The target was the catalytic subunit of molybdopterin synthase, an enzyme of molybdenum cofactor biosynthesis. Its binding site spanned helices, strands and loops, and the binder was a 66-residue miniprotein that faced it with two helices.

Target sequence: MAEKDPTDLVELTHDKLSVEAVSELVTCPSCGAISIFIGTTRDSFEEKKVVQLEYEAYVPMAQSELKKIYADIRARWPTIRHICVHHRLGVVPVTDASVIIGISSPHRRDSLEAVQYCIDKLKATVPIWKKVYEEESCWKENMECQWTGQS

Starting binder sequence: GLREKLRFARYQAQGARDQIAELKRRLPRAKGGGEARRLRAALREAQAYLRKFEARVRMLERMIAQ

A model of the two together, with the target as the first chain:
């Protein structure tokens, strides 16, 4: 089977994310490893009960920043084959995924390290914000909803 | 802390400025009214985000100065 060129994939979508879809996008015959990170909405934030998160992005810059992160990854781990990031926008209920990262490599070490680098840099530079909806906010009306840093 | 948040806000503001500059370069070269309308809409969006980022920079600068 012919080996396809390495791919750099980004999707920012209001649709529910799929781990299977990301896994399929990064599958590669010469790769014995796919490393996956799934960021999910927890039911707590700063000791407060969370019911959901809402994500907003400045999409053109988010895409360009992710492509910079991909270039850094490829410079540091030359064996990486495919890189895919899907990030959900809008409402993400508790337990739903807000972000899925998939990276494939011939052997596990490179893709594991690259996935960790990817999520750390995404949180540091990519203009995606979350708004935290707390249980008290829904119950008490007019509780402040605050935009926080990236997930 | 606050200095780390300020660094990130400044980075985001600069990214938005870069997007604005690119859109302004592309707009006079638009290949028709449809592309021009899309570029003007993108420019308005970039400018709105820049204002948001700059307001956050100013807020963080005031917090640090206290």
């Amino acid at each position: 089977m012919a080996e396809k060129d390495p791919t750099d994939l980004v999707e920012l979508t209001h649709d529910k994310l799929s781990v299977e879809a990301v896994s399929e996008l990064v599958t590669c015959p010469s790769c014995g490893a796919i490393s996956i990170f799934i960021g999910t909405t927890r039911d707590s934030f700063e000791e407060k009960k969370v019911v959901q998160l809402e994500y907003e992005a400045y999409v053109p810059m988010a895409q360009s920043e992710l492509k910079k992160i991909y270039a850094d990854i490829r410079a540091r781990w030359p064996t990486i084959r495919h890189i895919c990031v899907h990030h959900r926008l809008g409402v993400v209920p508790v337990t739903d995924a807000s972000v899925i990262i998939g990276i494939s490599s011939p052997h596990r070490r490179d893709s594991l390290e690259a996935v960790q680098y990817c999520i750390d840099k995404l949180k540091a530079t990519v203009p995606i914000w979350k708004k935290v909806y707390e249980e008290e906010s829904c119950w008490k009306e007019n509780m402040e909803c605050q935009w926080t840093g990236q997930s | 802390g606050l200095r780390e948040k300020l660094r990130f806000a400044r980075y985001q503001a600069q990214g938005a400025r870069d997007q604005i500059a690119e859109l302004k370069r592309r707009l006079p070269r638009a290949k028709g009214g449809g592309e021009a309308r899309r570029l003007r809409a993108a420019l308005r969006e970039a400018q709105a985000y820049l204002r948001k980022f700059e307001a956050r920079v100013r807020m963080l600068e005031r917090m640090i100065a206290q």

On the target, strands supplied Glu56, Ala57 and Trp129, loops supplied Tyr58, Val126 and Pro127, and helices supplied residues including Met61, Glu65, Lys68, Ala124 and Thr125. All structures and outcomes described here were computed, and none was measured. Every substitution was made in the binder.

## Mutant 1

G15N and Q19N changed helix 1, and F53Y changed helix 2. Gly15 had grazed the target's Met61, while Gln19 lay against its Tyr58 and Phe53 against its Trp129. The mutant ranked worse than the starting design. It could not be placed reliably on the target, so new contacts were unknown, though crowding at position 15 or a poorly accommodated hydroxyl at 53 was plausible.

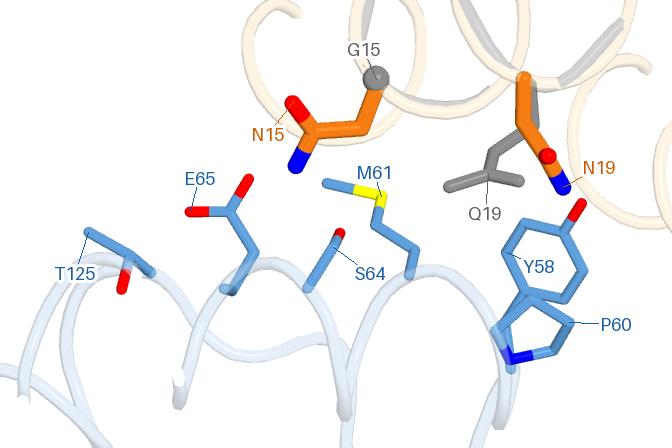
Q19N and G15N overlaid on the earlier pose, with old side chains gray, new ones orange, and target residues including Tyr58, Met61 and Glu65 blue. Throughout, dashed lines are the polar contacts of just the one model drawn; the text counts only contacts that most of the models share.

## Mutant 2

A16L, Q19M, E45Y and Y49F all altered residues near the target's Tyr58. Ala16 brushed it, Gln19 and Glu45 rested on it, and Tyr49 packed against it while hydrogen bonding to target Glu56 and the Ala57 backbone. This was a poorer predicted binder than the start. No dependable complex emerged, perhaps because phenylalanine lacks the hydroxyl behind those bonds or because larger neighbors crowded the loop.

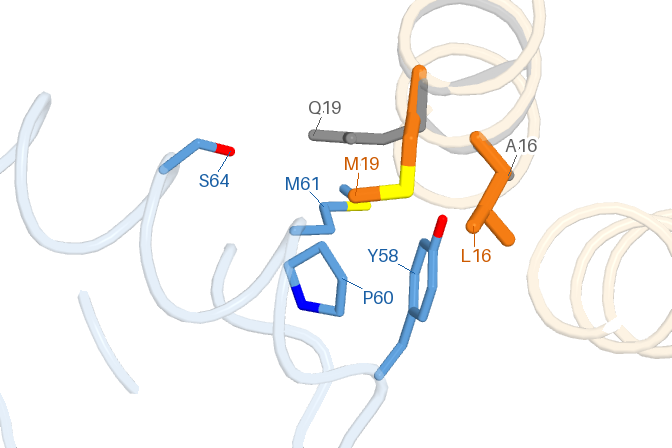
Q19M and A16L overlaid on the earlier pose, near target Tyr58, Pro60 and Met61.

## Mutant 3

Q19M and Y49F returned alongside E45D and K52Q. The binder's Gln19, Glu45 and Tyr49 had surrounded target Tyr58, and its Lys52 formed a salt bridge with target Glu56. The combination was predicted to bind worse than the start, and its position was uncertain. Removing both a positive charge and a hydroxyl may have left the target's glutamate short of partners.

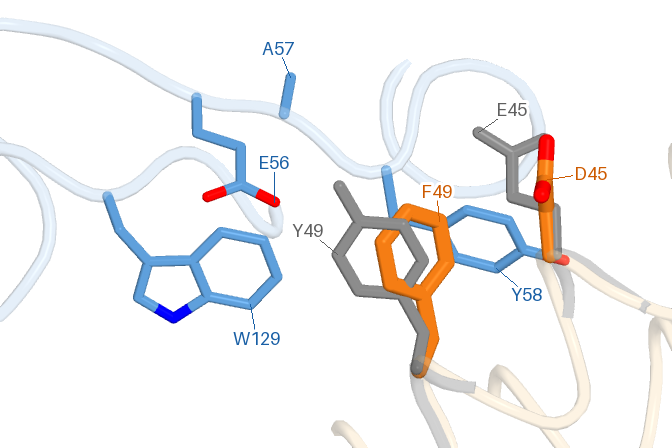
Y49F and E45D overlaid on the earlier pose, with target Glu56, Ala57, Tyr58 and Trp129.

## Mutant 4

A48Y alone replaced a helix 2 alanine that had no lasting contact with the target. It ranked about the same, so the start remained the best design so far. The binder shifted and its Tyr48 only skimmed target Glu56, apparently too lightly to matter.

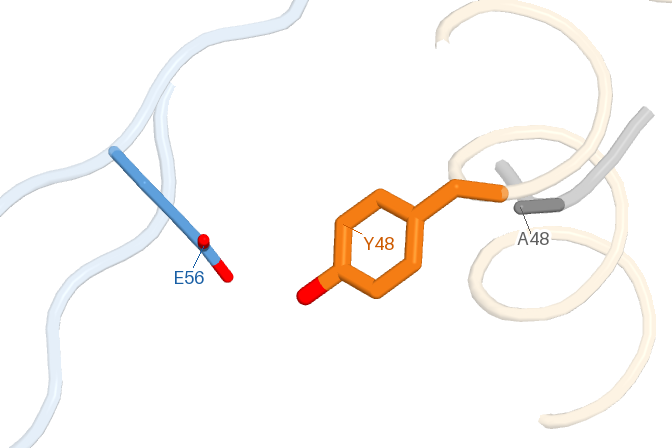
A48Y beside target Glu56.

## Mutant 5

A16W enlarged a residue that lightly touched target Tyr58 and Met61, while Y49F and F53V changed rings that lay against target Trp129. Together they were expected to reduce affinity relative to the start. The binder found no clear placement. Valine may have covered Trp129 too sparsely, and tryptophan may have been too large for position 16.

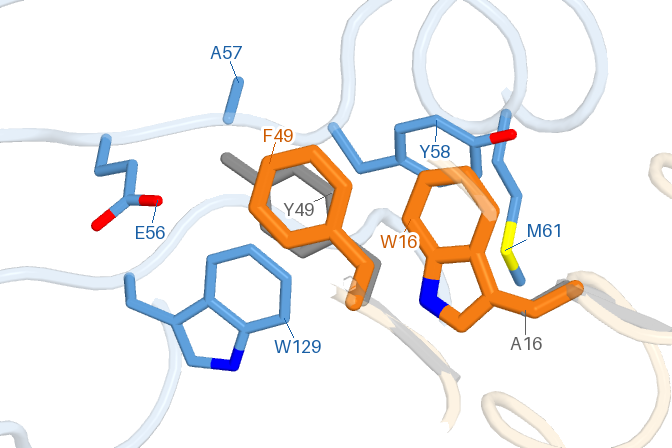
Y49F and A16W overlaid on the earlier pose, with target Glu56, Tyr58, Met61 and Trp129.

## Mutant 6

G15F and Q19F put rings on helix 1, where the old residues met target Met61 and Tyr58, respectively. Y49V and F53L removed the helix 2 rings beside target Trp129. The mutant ranked below the start, with no trustworthy binding geometry. Rings added to one helix perhaps could not replace the broad, flat surfaces lost from the other.

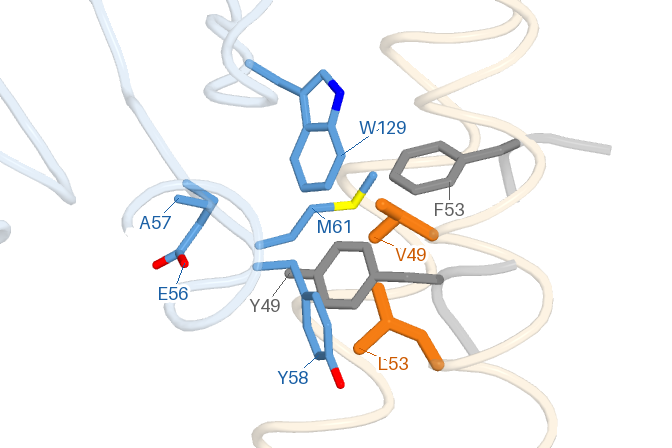
Y49V and F53L with target Glu56, Tyr58, Met61 and Trp129.

## Mutant 7

F8L, G15F, E45F and Y49L came together. Phe8 had leaned on the target's Ala124, Gly15 lay near its Met61, and Glu45 and Tyr49 shared its Tyr58. Predicted binding was worse than for the start, and the interface was unresolved. One possible cause was that leucine at 49 offered neither an aromatic face nor a side-chain hydrogen bond.

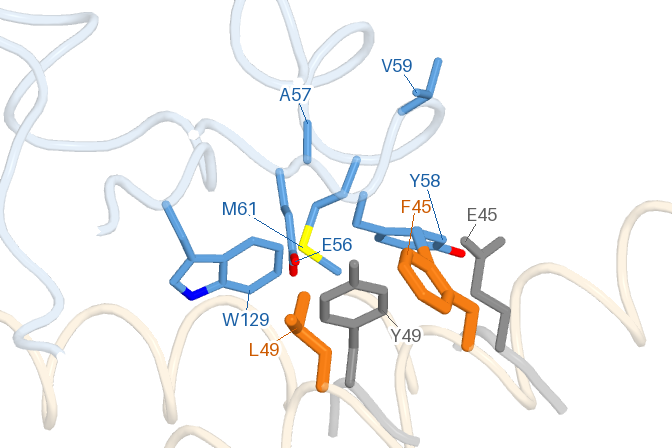
Y49L and E45F with target Glu56, Ala57, Tyr58 and Trp129.

## Mutant 8

Y11R and Q12T accompanied E45I and Y49I. Tyr11 had hydrogen bonded to target Glu65 and packed against target Met61 and Thr125. Gln12 also touched that methionine, while Glu45 and Tyr49 met target Tyr58. The result was a poorer predicted binder than the start, lacking a reliable pose. Losing a tyrosine from each helix may have loosened separate parts of the interface at once.

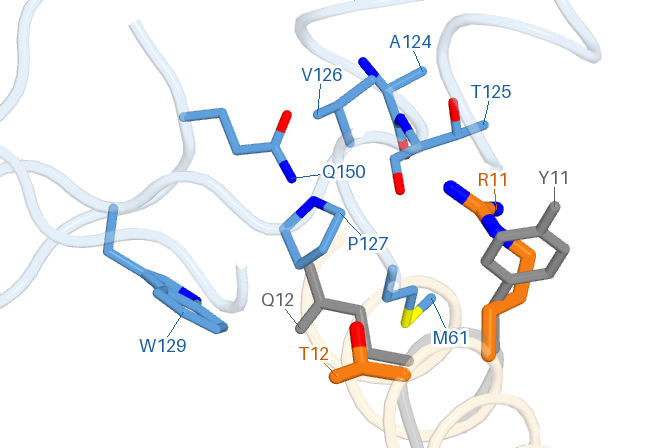
Y11R and Q12T overlaid on the earlier pose, near target Met61, Thr125 and Pro127.

## Mutant 9

F8V and E45D shortened residues that rested on target Ala124 and Tyr58, respectively. Y49W replaced the tyrosine bonded to target Glu56 and Ala57. This mutant ranked far better than the start and became the best design so far, carrying all three substitutions forward.

In a shifted pose, Trp49 packed against target Glu56, Ala57, Tyr58 and Trp129, while Val8 and Asp45 made only glancing contact. The binder's Tyr11 left target Met61 and gained a hydrogen bond to target Lys68. Its Gln12 bonded to the backbone of target Thr125, and its Lys52 settled against target Trp129. The larger indole ring plausibly suited this aromatic patch even without tyrosine's hydrogen bonds, but its contribution was not isolated.

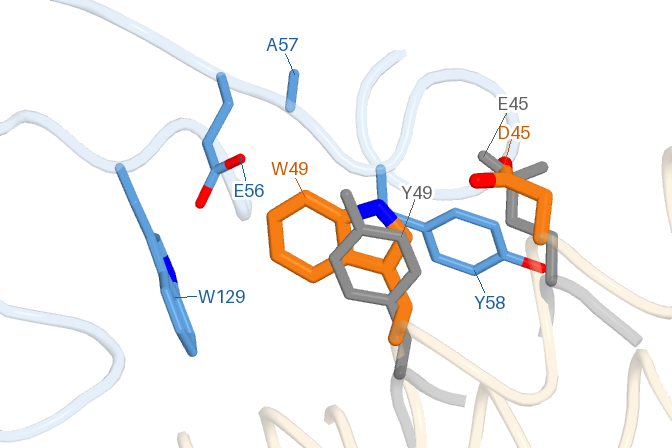
Y49W and E45D with target Glu56, Ala57, Tyr58 and Trp129.

## Mutant 10

Q12L, A16Y, Q19Y and R56Y introduced a leucine and three tyrosines. Gln12 had bonded to the target's Thr125 backbone, Ala16 and Gln19 grazed its Tyr58, and Arg56 lay on its Trp129. The mutant was predicted to bind far worse than mutant 9, and no convincing complex formed. Leucine could not keep the hydrogen bond, and the added rings may have crowded the interface.

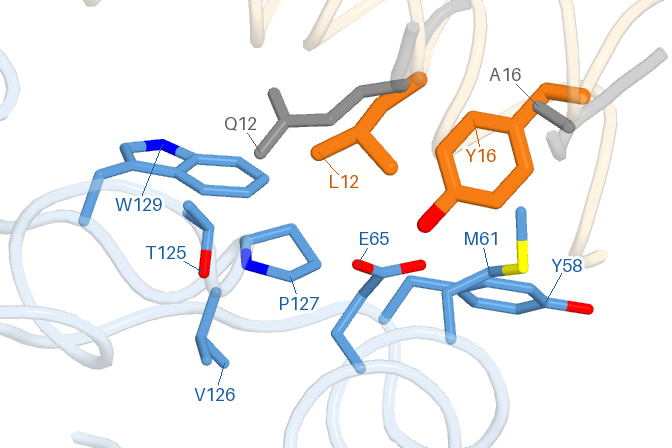
Q12L and A16Y with target Tyr58, Met61, Thr125 and Pro127.

## Mutant 11

V8M and D45T changed residues in faint contact with the target, the first at Ala124 and Thr125 and the second at Tyr58. A46V enlarged an alanine set directly against that tyrosine. The set was expected to reduce affinity greatly compared with mutant 9. Its placement was uncertain, but branched side chains at 45 and 46 might have strained the helix or pushed it off the target's ring.

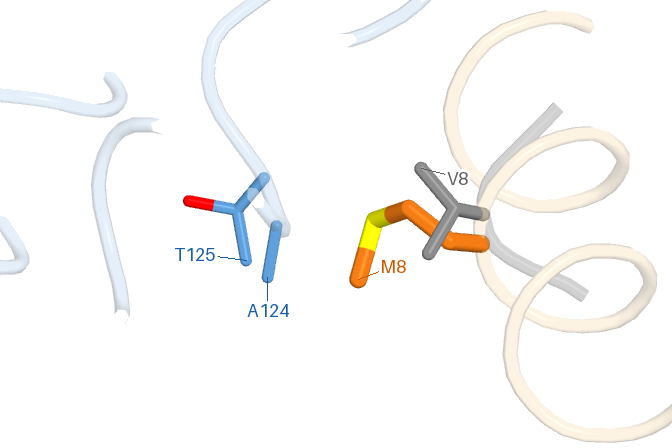
V8M beside target Ala124 and Thr125.

## Mutant 12

A16M, K52W, R56Y and M59Q were combined. Lys52 had paired with target Glu56 and, like Arg56, touched target Trp129. Ala16 only brushed the target, and Met59 had no persistent contact. This was a far poorer predicted binder than mutant 9. With no settled pose to inspect, the loss of the salt bridge and added bulk near Trp129 remained only possible explanations.

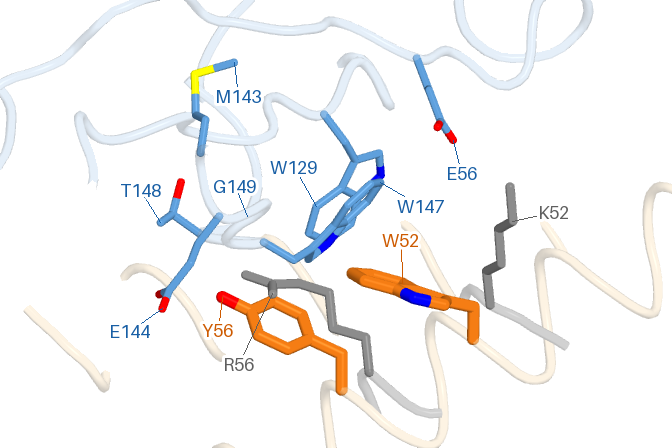
R56Y and K52W with target Glu56, Trp129 and Trp147.

## Mutant 13

V8T and D45S made light contacts with target Ala124 and Tyr58 into hydroxyl-bearing positions. Q12V replaced the glutamine at target Met61 and Thr125, and R56M the arginine on target Trp129. The mutant ranked far worse than mutant 9.

The binder shifted, with Thr8 hydrogen bonding to the target's Ala124 backbone, Val12 meeting its Met61 and Pro127, and Met56 its Trp129 and Trp147. The binder's Tyr11 regained packing on target Met61 and Thr125, but its Phe53 left that methionine, and the hydrogen bonds to target Lys68 and Thr125 disappeared. Those losses may have mattered, although the contacts did not readily explain so large a drop.

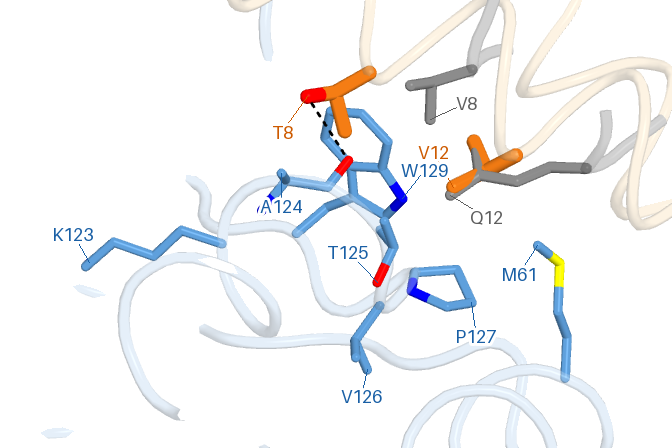
Q12V and V8T with target Met61, Ala124, Thr125 and Pro127.

## Mutant 14

Q12W and G15N altered residues facing target Met61. K52Y replaced the partner of target Glu56, and F53S a ring that in mutant 9 touched target Tyr58, Met61, Pro127 and Trp129. Predicted binding was far worse than for mutant 9, and the binder could not be positioned with confidence. Serine probably left a hydrophobic patch uncovered while the salt bridge was also lost, though no single substitution could be blamed.

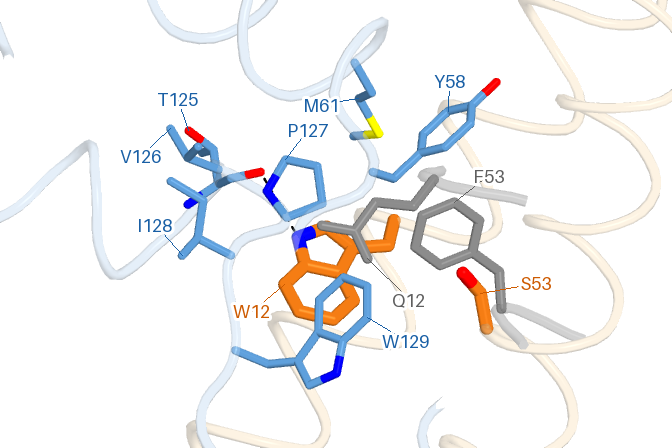
Q12W and F53S with target Tyr58, Met61, Pro127 and Trp129.

## Mutant 15

Q19R, A46G and W49K changed residues around target Tyr58, and K52E reversed the charge facing target Glu56. The mutant ranked far below mutant 9, without a credible bound arrangement. Likely costs included the loss of the indole's broad packing and repulsion between the new glutamate and the target's.

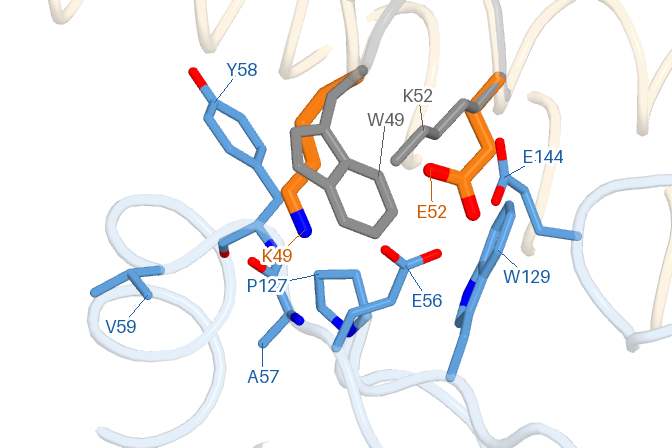
W49K and K52E overlaid on the earlier pose, with target Glu56, Tyr58 and Trp129.

## Mutant 16

D45S changed a residue that skimmed target Tyr58, while F53D and R56E made acids of side chains lying on target Trp129. A large reduction in affinity was expected relative to mutant 9, and the complex was poorly defined. Burying a carboxylate is costly, so aspartate at 53 was probably ill suited to this nonpolar surface.

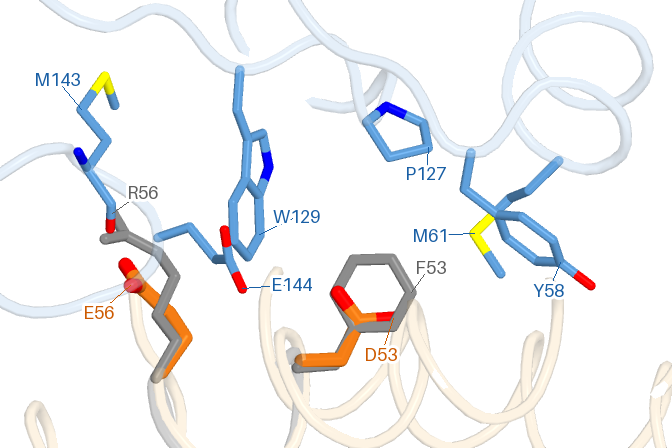
F53D and R56E overlaid on the earlier pose, with target Tyr58, Met61, Pro127 and Trp129.

## Mutant 17

A48Y was tried alone again, now in mutant 9, where Ala48 still made no stable target contact. It was a better predicted binder and became the best design so far. The pose shifted, Tyr48 packed against target Glu56 and hydrogen bonded to it, and the binder's Val8 closed onto target Thr125. Since the same substitution had been neutral in mutant 4, the intervening changes had probably brought its hydroxyl within reach of the carboxylate.

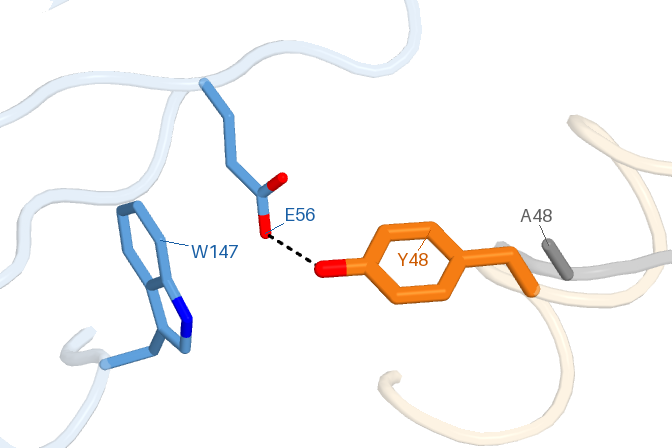
A48Y with target Glu56 and Trp147.

## Mutant 18

Y11H, Q12W, Q19D and A55R were added to mutant 17. Tyr11 had hydrogen bonded to the target's Glu65 and Lys68, Gln12 had engaged its Met61 and Thr125, and Gln19 had grazed its Tyr58. The binder's Ala55 had no regular partner. The set was expected to enhance affinity and was kept.

Trp12 retained the backbone hydrogen bond to target Thr125 and spread across that residue, Val126, Pro127 and Trp129. His11 kept only the bond to target Glu65, Asp19 packed and hydrogen bonded with target Tyr58, and the binder's Arg55 stayed out of steady contact. Trp49 gained a bond to the target's Ala57 backbone, while Asp45 lost packing on its Tyr58 and Phe53 on its Met61. An indole can both donate a hydrogen bond and cover nonpolar surface, which may have helped at position 12. However, Q12W was never isolated, and it had not rescued mutant 14.

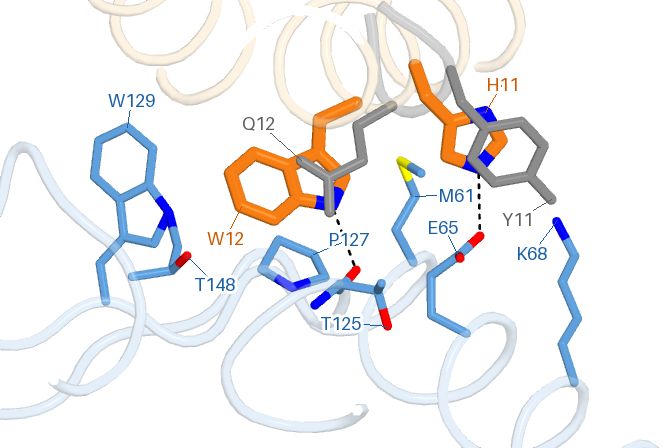
Q12W and Y11H with target Glu65, Lys68, Thr125, Pro127 and Trp129.

## What the predictions favored

Mutant 18 was the best design overall and ranked far better than the start, with a confidently predicted interface. It carried F8V, Y11H, Q12W, Q19D, E45D, A48Y, Y49W and A55R.

Final binder sequence: GLREKLRVARHWAQGARDDIAELKRRLPRAKGGGEARRLRAALRDAQYWLRKFERRVRMLERMIAQ

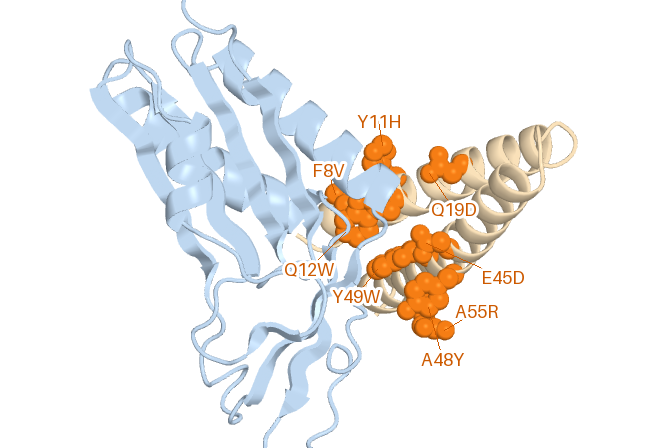
The final complex, with the target pale blue, the binder pale orange and side chains that differ from the start shown as orange spheres.

The predictions favored aromatic cover for the target's Tyr58, Pro127 and Trp129, supplied by the binder's Trp12, Trp49 and Phe53 and flanked by its small Ala46 and long Arg56. Around this core they favored matched polar partners: Lys52 and Tyr48 for target Glu56, His11 for target Glu65, and Asp19 for target Tyr58. Both binder tryptophans also hydrogen bonded to the target's backbone.

The predictions disfavored mutants that enlarged binder positions 15 or 16, put phenylalanine or a nonaromatic residue at 49, removed the positive charge at 52, or replaced Ala46, Phe53 or Arg56. Those changes always came in groups, so each was only a tentative thing to avoid. The preferred binder kept small residues where its helices ran close to the target, laid broad rings on the hydrophobic patch, and offered the target's Glu56 both a positive charge and a hydroxyl.